# Side-chain swaps in a minibinder against a PHP domain protein

The target was a bacterial polymerase/histidinol phosphatase (PHP) N-terminal domain-containing protein.

Target sequence: MKGDLHCHTTLSDGSLGIEEVIAQAKRMGLDFLAITDHDTLSSSSRAQILGDRYGVKIIQAVELSAWDKKRNEKVHILCYAPQKPNRLEGLCLKSCQIRTECAKDMINKVMERFPIPRDAVMKYTKGSKSIYKSHIMRALISYGYATEFYGSVNDRLFSYPRGECLVTREYPDVNFVLDLIHSSKGVAVLAHPHMFGNIELMKELVEAGKLDGIECFHVSATDTQQRALKKYAEEHDLIVTGGSDFHGLYNSTMTHIGKFTTDEENLEKLFKLIHLNAKKAKKVGEASDIQAKEDTSTAEEASAEE

Starting binder: SEDLDLLKDMAEKFFNGDDKTKKEISKLMKELEKLEDKVEEADDDDDDDDDEEDEEKLGELFDKLYFLIQEAYFDASV

Structure prediction before any mutation:
Amino acid sequence: MKGDLHCHTTLSDGSLGIEEVIAQAKRMGLDFLAITDHDTLSSSSRAQILGDRYGVKIIQAVELSAWDKKRNEKVHILCYAPQKPNRLEGLCLKSCQIRTECAKDMINKVMERFPIPRDAVMKYTKGSKSIYKSHIMRALISYGYATEFYGSVNDRLFSYPRGECLVTREYPDVNFVLDLIHSSKGVAVLAHPHMFGNIELMKELVEAGKLDGIECFHVSATDTQQRALKKYAEEHDLIVTGGSDFHGLYNSTMTHIGKFTTDEENLEKLFKLIHLNAKKAKKVGEASDIQAKEDTSTAEEASAEE
Amino acid sequence: SEDLDLLKDMAEKFFNGDDKTKKEISKLMKELEKLEDKVEEADDDDDDDDDEEDEEKLGELFDKLYFLIQEAYFDASV
């Protein structure tokens, strides 16, 4: 039993739709998939239906944009199975607004360097609630100024933190994001701690009891870093996750669905916590229990091993 | 409760609204505390309609307060 708990679709900055990503997960022999599009939970109902059709169990998820105020750095927080997902809607909307404002400024800077029409990027944003750097790169590829998403042009223009066209604004405070995840009865996992230099933040958040897990297996970490993260997470009784961070056809890293996975032991820990959160979120009345029953049956399977 | 403690902590740490919003949050927080105590005190296995109504109202108060805290934090009136 294994799952890929980190991937993206056209609902954010990936190039493949939900069905195509789920079909690839089945072909790779995965039992579980979490679609963690940036700052949106829009995939949930359709993903569950398609998952049942393909025989892959879908964990509702989102990758939330956050900010480390002490270090003035980006951080991403994965949220799994929020039992009250409407509590995250305002946060998601605000983060999409911030990203769209950044993207508009970045497009203006790109247009100063590359003759593309003002709206060239917009045709690639269909299905998404925001404008992503990958949409800008698709426009540049379409006009012949770049040959791949994550090559020399992307590095020159958008590499964090000093890309020539990069515009960065603060996302919501990471402590606010984490508190809001827990208010939604979701599971909070720190994404790819090495990608943005979040190791010191990770230690602070763990000491404060703010995290439920750490994404230890990810393309941004070396084998040595993955082992160190896993050891650290286990020493603090945290869930150890892994995910491909798959973005589709223009992926620069040779990552594919299932390249990095979460093992059976950690999936069982995740489902146990999801079950506990569902019980805490349970509403009055038996009619309201019907939707939670599907999520609870997954968690009940894990808890039945006691 | 742990839910109430989290809500209070968020309201204190992340408030960025005007005095009117702060007063409304404070008023609703007191109302929430009173209703939570009422629901906890009446915690038995009887399916009294008053108990179910109070628990639904409690959930609605939590949701309203989280909405107000988010609005205040993001300064939506800017």
């Amino acid at each position: 039993m294994k799952g890929d708990l980190h991937c993206h679709t056209t609902l954010s900055d990936g190039s493949l739709g939900i069905e195509e990503v789920i079909a690839q997960a089945k072909r790779m022999g995965l039992d579980f998939l979490a679609i963690t599009d940036h700052d949106t939970l829009s995939s949930s109902s359709r993903a569950q239906i398609l998952g049942d059709r393909y025989g892959v169990k879908i964990i509702q998820a989102v990758e939330l944009s956050a900010w480390d105020k002490k270090r003035n750095e980006k951080v991403h927080i994965l949220c799994y199975a929020p039992q009250k997902p409407n509590r995250l809607e305002g946060l998601c909307l605000k983060s999409c607004q911030i990203r769209t404002e950044c993207a508009k400024d970045m497009i203006n800077k790109v247009m100063e360097r590359f003759p593309i029409p003002r709206d060239a990027v917009m045709k690639y944003t269909k299905g998404s609630k925001s404008i992503y750097k990958s949409h800008i790169m698709r426009a540049l590829i379409s006009y012949g100024y770049a040959t791949e998403f994550y090559g020399s042009v992307n590095d020159r223009l958008f590499s964090y933190p000093r890309g020539e066209c990069l515009v960065t604004r603060e996302y919501p405070d990471v402590n606010f994001v984490l508190d809001l995840i827990h208010s939604s009865k979701g599971v909070a996992v720190l994404a790819h701690p090495h990608m943005f230099g979040n190791i010191e933040l990770m230690k602070e958040l763990v000491e404060a009891g703010k995290l439920d897990g750490i994404e230890c297996f990810h393309v941004s970490a070396t084998d040595t870093q993955q082992r160190a993260l896993k050891k650290y997470a286990e020493e603090h009784d945290l869930i150890v996750t892994g995910g491909s961070d798959f973005h589709g056809l223009y992926n620069s890293t040779m990552t594919h669905i299932g390249k990095f996975t979460t093992d059976e032991e950690n999936l069982e820990k995740l489902f146990k916590l999801i079950h506990l959160n569902a019980k805490k979120a349970k509403k009055v009345g038996e009619a309201s229990d019907i939707q939670a029953k599907e999520d609870t049956s997954t968690a009940e399977e894990a808890s039945a091993e006691e | 409760s742990e839910d109430l403690d989290l809500l209070k902590d968020m309201a204190e740490k992340f408030f960025n609204g005007d005095d009117k919003t702060k007063k409304e949050i404070s008023k609703l927080m007191k109302e929430l505390e009173k209703l939570e105590d009422k629901v906890e005190e009446a915690d038995d296995d009887d399916d009294d309609d008053d108990d179910e109504e109070d628990e639904e109202k409690l959930g609605e108060l939590f949701d309203k307060l989280y909405f107000l805290i988010q609005e205040a934090y993001f300064d939506a009136s800017v």

All structures and all changes in binding described here were computed, not measured.

## Step 1: F14H, E52Q and E55A

Together, F14H, E52Q and E55A left predicted affinity higher, and the variant became the working design. On the binder's first helix, F14 had rested against target N175 and F176. H14 kept the F176 contact and added a hydrogen bond to target D179, which phenylalanine's side chain cannot make.

On the third helix, position 52 had no lasting contact either way, and A55 only grazed target V284, where E55 had lain. Binder D3 and K13 gained salt bridges to target R87 and D179, respectively, while binder L6 lost contacts. The histidine offered a plausible explanation but was not tested alone.

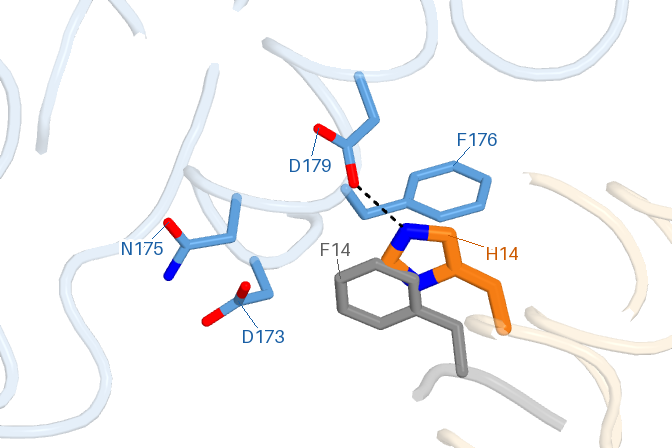
F14H beside target D173, N175, F176 and D179, with the old side chain gray, the new one orange and target residues blue. The close-ups each come from a single predicted structure, whose polar contacts are dashed; the text goes by what most predictions agree on, which may be fewer bonds.

## Step 2: M10N, F67Y and Q70W

Relative to the working design, M10N, F67Y and Q70W greatly weakened the predicted association and were discarded. The variant could not be placed reliably on the target.

Binder M10 had lain against target F176, D179 and L180, and binder F67 against target G90 and L93. Binder Q70 had hydrogen-bonded to the target backbone at R87, G90 and L91. Asparagine offers less hydrophobic surface than methionine, tyrosine adds a hydroxyl, and bulky tryptophan cannot reproduce an amide's bonding. Any of these could have contributed.

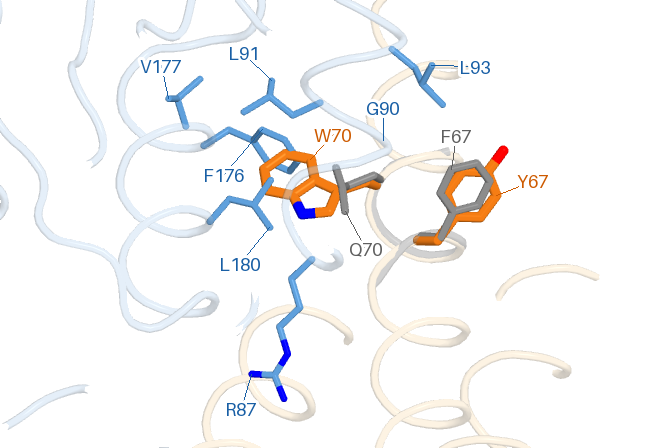
Q70W and F67Y laid onto the earlier design's pose, near target R87, G90, L91, F176 and L180.

## Step 3: K13E and Y73K

The K13E and Y73K variant, set against the working design, was a far weaker predicted binder and was dropped. No dependable bound arrangement emerged. K13E put a negative charge where the binder had paired with target D179, and Y73K removed a ring that had leaned on target F176. Charge repulsion and lost hydrophobic contact were both possible causes.

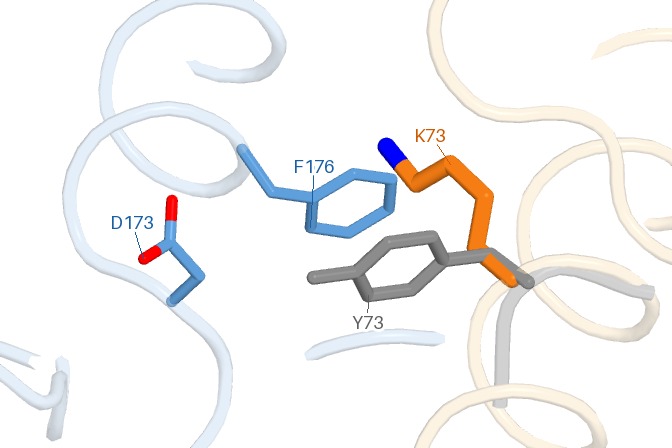
Y73K laid onto the earlier design's pose, beside target D173 and F176.

## Step 4: Q52E and F74L

With Q52E and F74L, the binder was predicted to hold the target more loosely, so neither swap was kept. Binder position 52 still made no steady contact. Near the end of the third helix, F74 had spanned target G90, L91, K94, P172 and F176, whereas L74 reached only the last three. The smaller side chain probably covered this patch less well, although contacts also changed elsewhere.

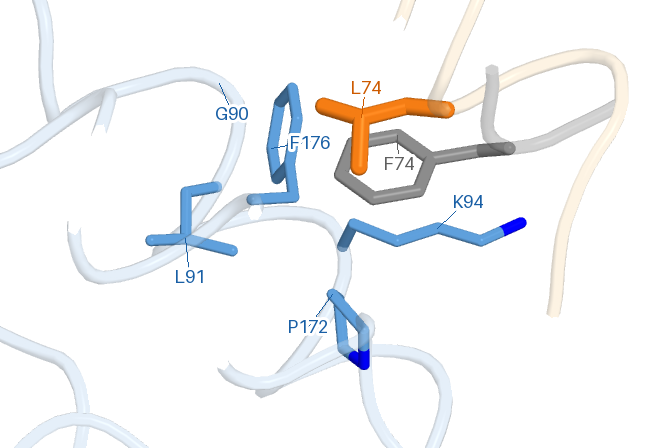
F74L among target G90, L91, K94, P172 and F176.

## Step 5: F74S

F74S alone sharply impaired predicted binding and was set aside. The model gave no trustworthy pose. Small, polar serine presumably could not replace the ring's contact with target L91, P172, F176 and the aliphatic stretch of K94.

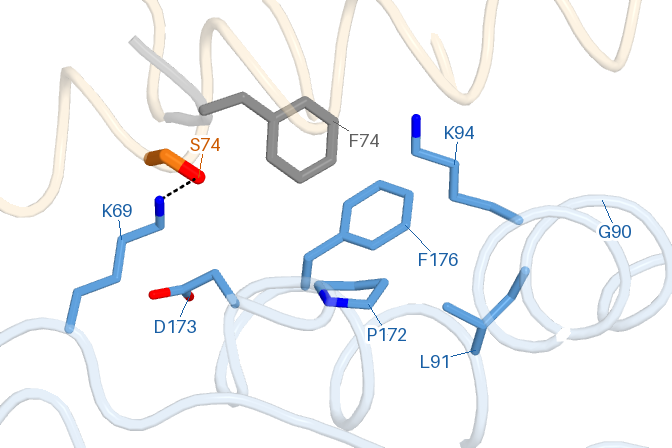
F74S with nearby target residues, including G90, L91, K94, P172 and F176.

## Step 6: D3E, Y73L and F74Y

The modelled interaction of the D3E, Y73L and F74Y variant lost much of the working design's strength, and the swaps were abandoned. The longer E3 kept the binder's salt bridge to target R87 and added one to K185. Binder L73 still touched target F176, and binder Y74 retained the old ring's partners except G90. The pose shifted, and binder F62 left target R87, but these contacts did not readily explain so large a drop.

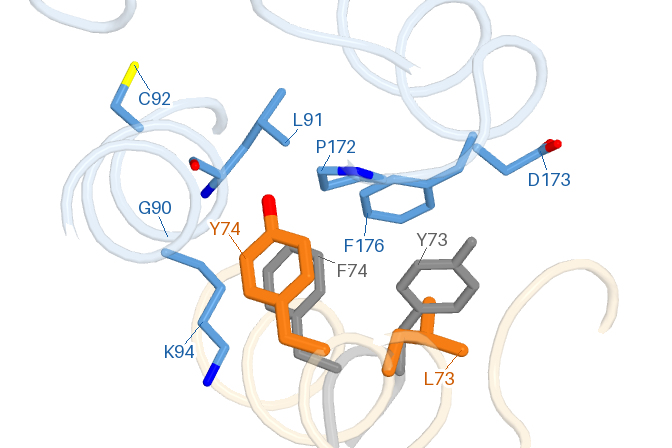
F74Y and Y73L near target G90, L91, K94, P172, D173 and F176.

## Step 7: Q52E and F74W

Q52E with F74W left predicted affinity lower, and the working design stayed as it was. Binder E52 only brushed target Q291. In a shifted pose, binder W74 kept target K94 and P172 and reached I98, but gave up G90, L91 and F176. The larger ring apparently did not fit where phenylalanine had sat.

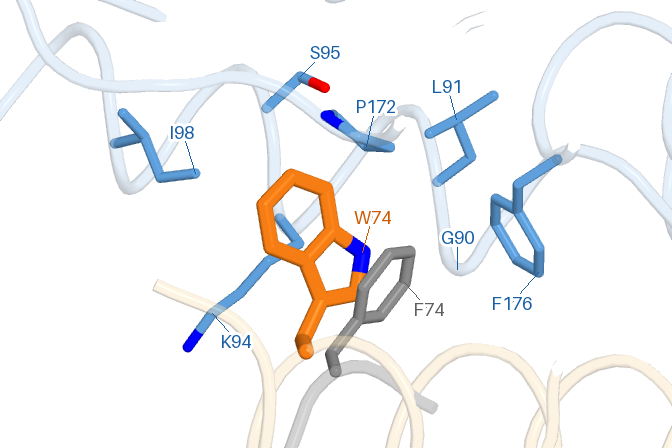
F74W near target G90, L91, K94, I98, P172 and F176.

## Step 8: Y66F

Relative to the working design, Y66F weakened the computed association and was not retained. On the third helix, Y66 had touched target R87, L180 and S183, and F66 no longer reached L180. The binder shifted, and its Q70 lost the hydrogen bond to the target's G90 backbone. The hydroxyl may have helped seat the helix, though it had shown no hydrogen bond to the target.

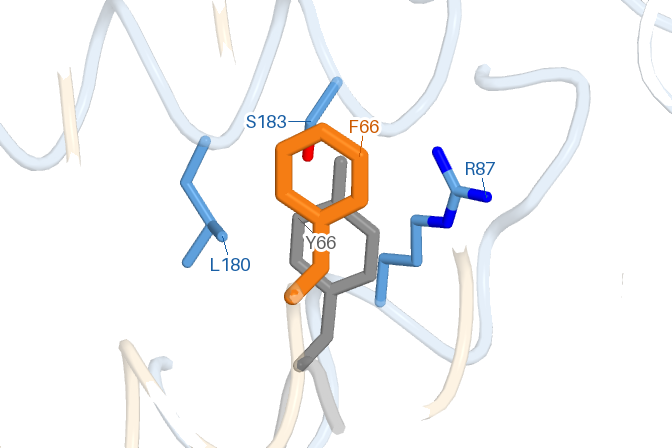
Y66F beside target R87, L180 and S183.

## Step 9: F74Q

The F74Q variant was a much weaker predicted binder than the working design and went no further. Its placement on the target was uncertain. Glutamine is longer than serine yet also failed to stand in for the ring, suggesting that the patch around target L91 and F176 needed nonpolar surface as well as reach.

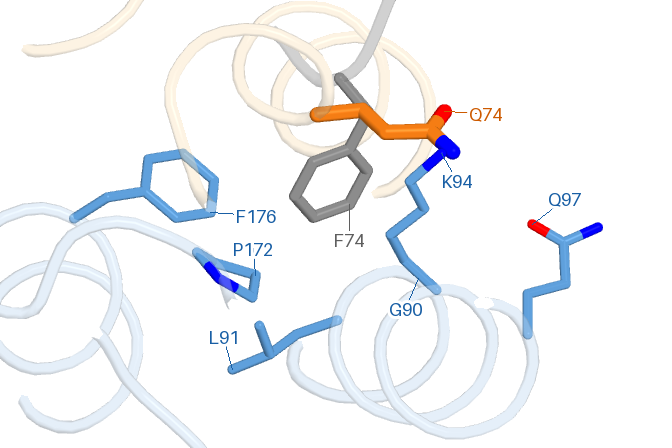
F74Q laid onto the earlier design's pose, near target G90, L91, K94, P172 and F176.

## Step 10: G59D and F62E

With G59D and F62E, the binder was expected to hold the target more tightly, and both swaps entered the working design. Both sat on the third helix, facing basic target residues. G59 had made no steady contact, but D59 formed salt bridges with target K84 and R87. F62 had rested on target R87, while E62 paired with both R87 and K283.

Binder L6 also regained target D179, H182 and S183, while binder K13, Y66 and F67 lost contacts. Charge complementarity probably outweighed those losses, though neither acid could be credited separately.

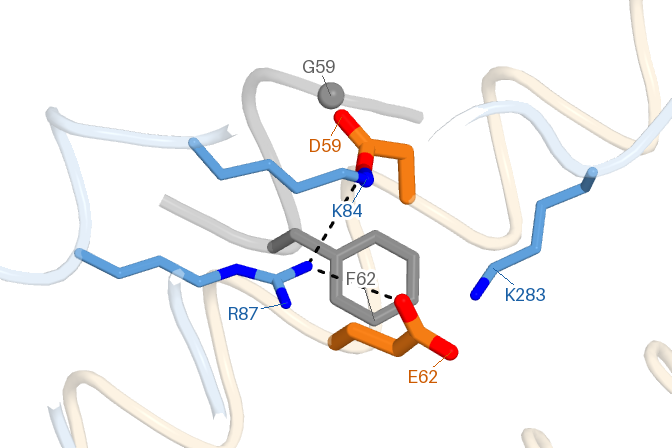
F62E and G59D facing target K84, R87 and K283.

## Step 11: L58W and Y73R

L58W and Y73R severely impaired predicted binding and were rejected. The variant found no reliable seat on the target. Binder L58 had touched target K283, and binder Y73 had combined contact with target F176 and a hydrogen bond to the D173 backbone. Arginine may have been a poor substitute for that ring, or tryptophan may have crowded position 58.

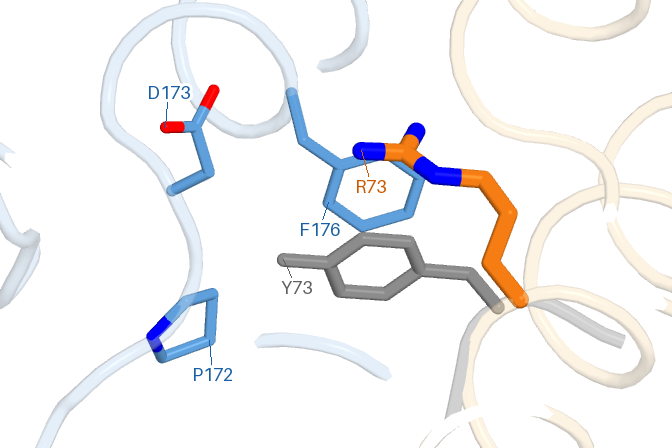
Y73R laid onto the earlier design's pose, beside target P172, D173 and F176.

## Step 12: S77M

The modelled interaction of the S77M variant gained strength over the working design, and the swap was carried forward. In the binder's C-terminal tail, S77 had made no lasting contact. M77 reached target P172, and binder F74 recovered its contact with target G90. The long, flexible side chain seemed to extend the hydrophobic contact around F74.

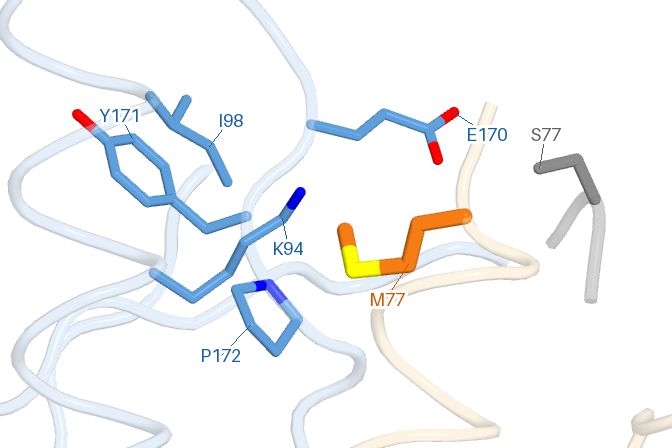
S77M, with the old binder laid onto the new pose, near target K94, I98, E170, Y171 and P172.

## Step 13: D44A and M77V

D44A with M77V left predicted affinity lower, so the working design kept D44 and M77. Position 44, in a binder loop, had no steady target contact in either form. V77 lost target P172, and binder F74 lost target G90, undoing the previous step's new contacts. Valine was probably too short, although an indirect effect of D44A could not be excluded.

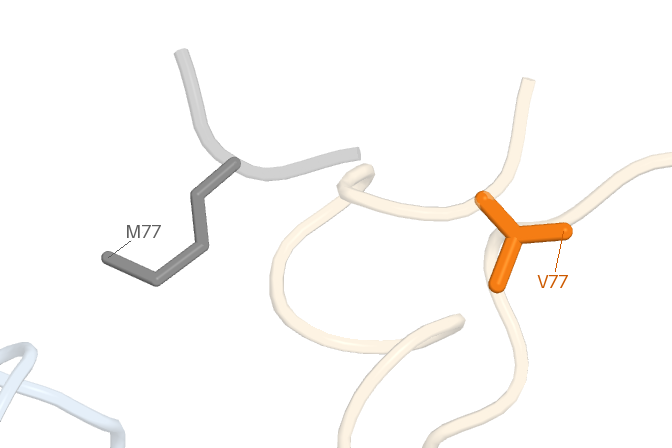
M77V, with the old binder laid onto the new pose and no target residue close enough to draw.

## Step 14: D37A

Relative to the working design, D37A did not appreciably alter the predicted association and was not adopted. Neither side chain at this position on the binder's second helix engaged the target. Binder L58 gained a contact with target K283, without evident benefit.

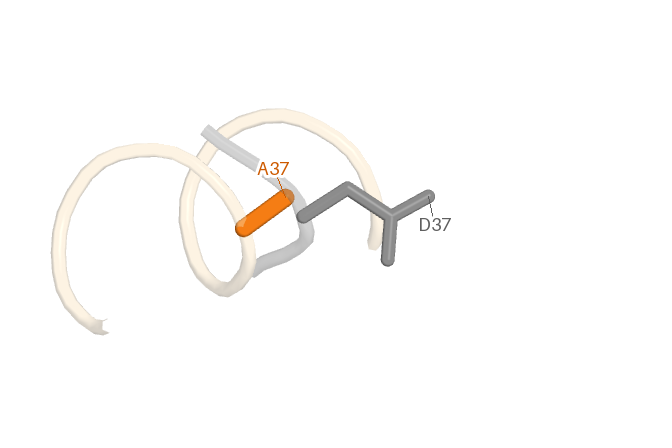
D37A, with no target residue close enough to draw.

## The final design

The best design overall came from step 12 and carried F14H, E52Q, E55A, G59D, F62E and S77M. It was predicted to bind far better than the starting binder, with a confidently modelled interface.

Final binder: SEDLDLLKDMAEKHFNGDDKTKKEISKLMKELEKLEDKVEEADDDDDDDDDQEDAEKLDELEDKLYFLIQEAYFDAMV

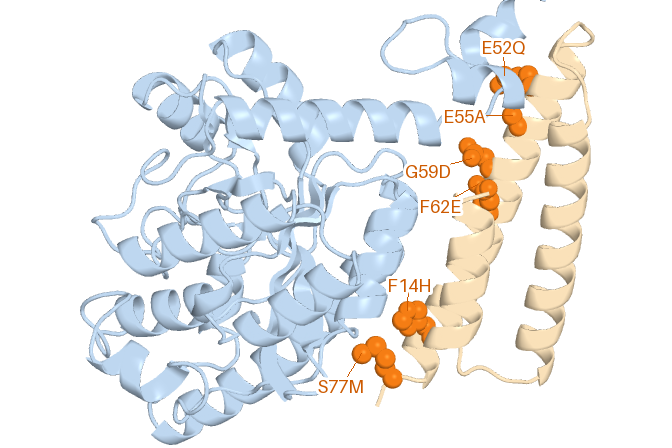
The final complex, with the target pale blue, the binder pale orange and side chains that differ from the start as orange spheres.

## What this target wants from a binder

The predictions favored nonpolar coverage of the target surface around L91, P172, F176 and L180. At binder position 74, phenylalanine did best: serine and glutamine were very costly alone, and variants carrying leucine, tyrosine or tryptophan alongside other swaps also fell behind. Methionine at binder position 77 extended this coverage to P172, and tyrosine was preferred to phenylalanine at 66.

Binder M10, Q70 and Y73 also carried the interface, with the latter two hydrogen-bonding to the target backbone. Every variant that replaced them fared far worse, though always with other swaps present. Histidine at binder position 14, part of a favored combination, suited both target F176 and D179.

Facing target K84, R87 and K283, the predictions favored acids at binder positions 59 and 62, supported by the existing D3 and D63. Overall, they favored pairing with this basic patch while avoiding shorter, bulkier or more polar replacements in the hydrophobic center.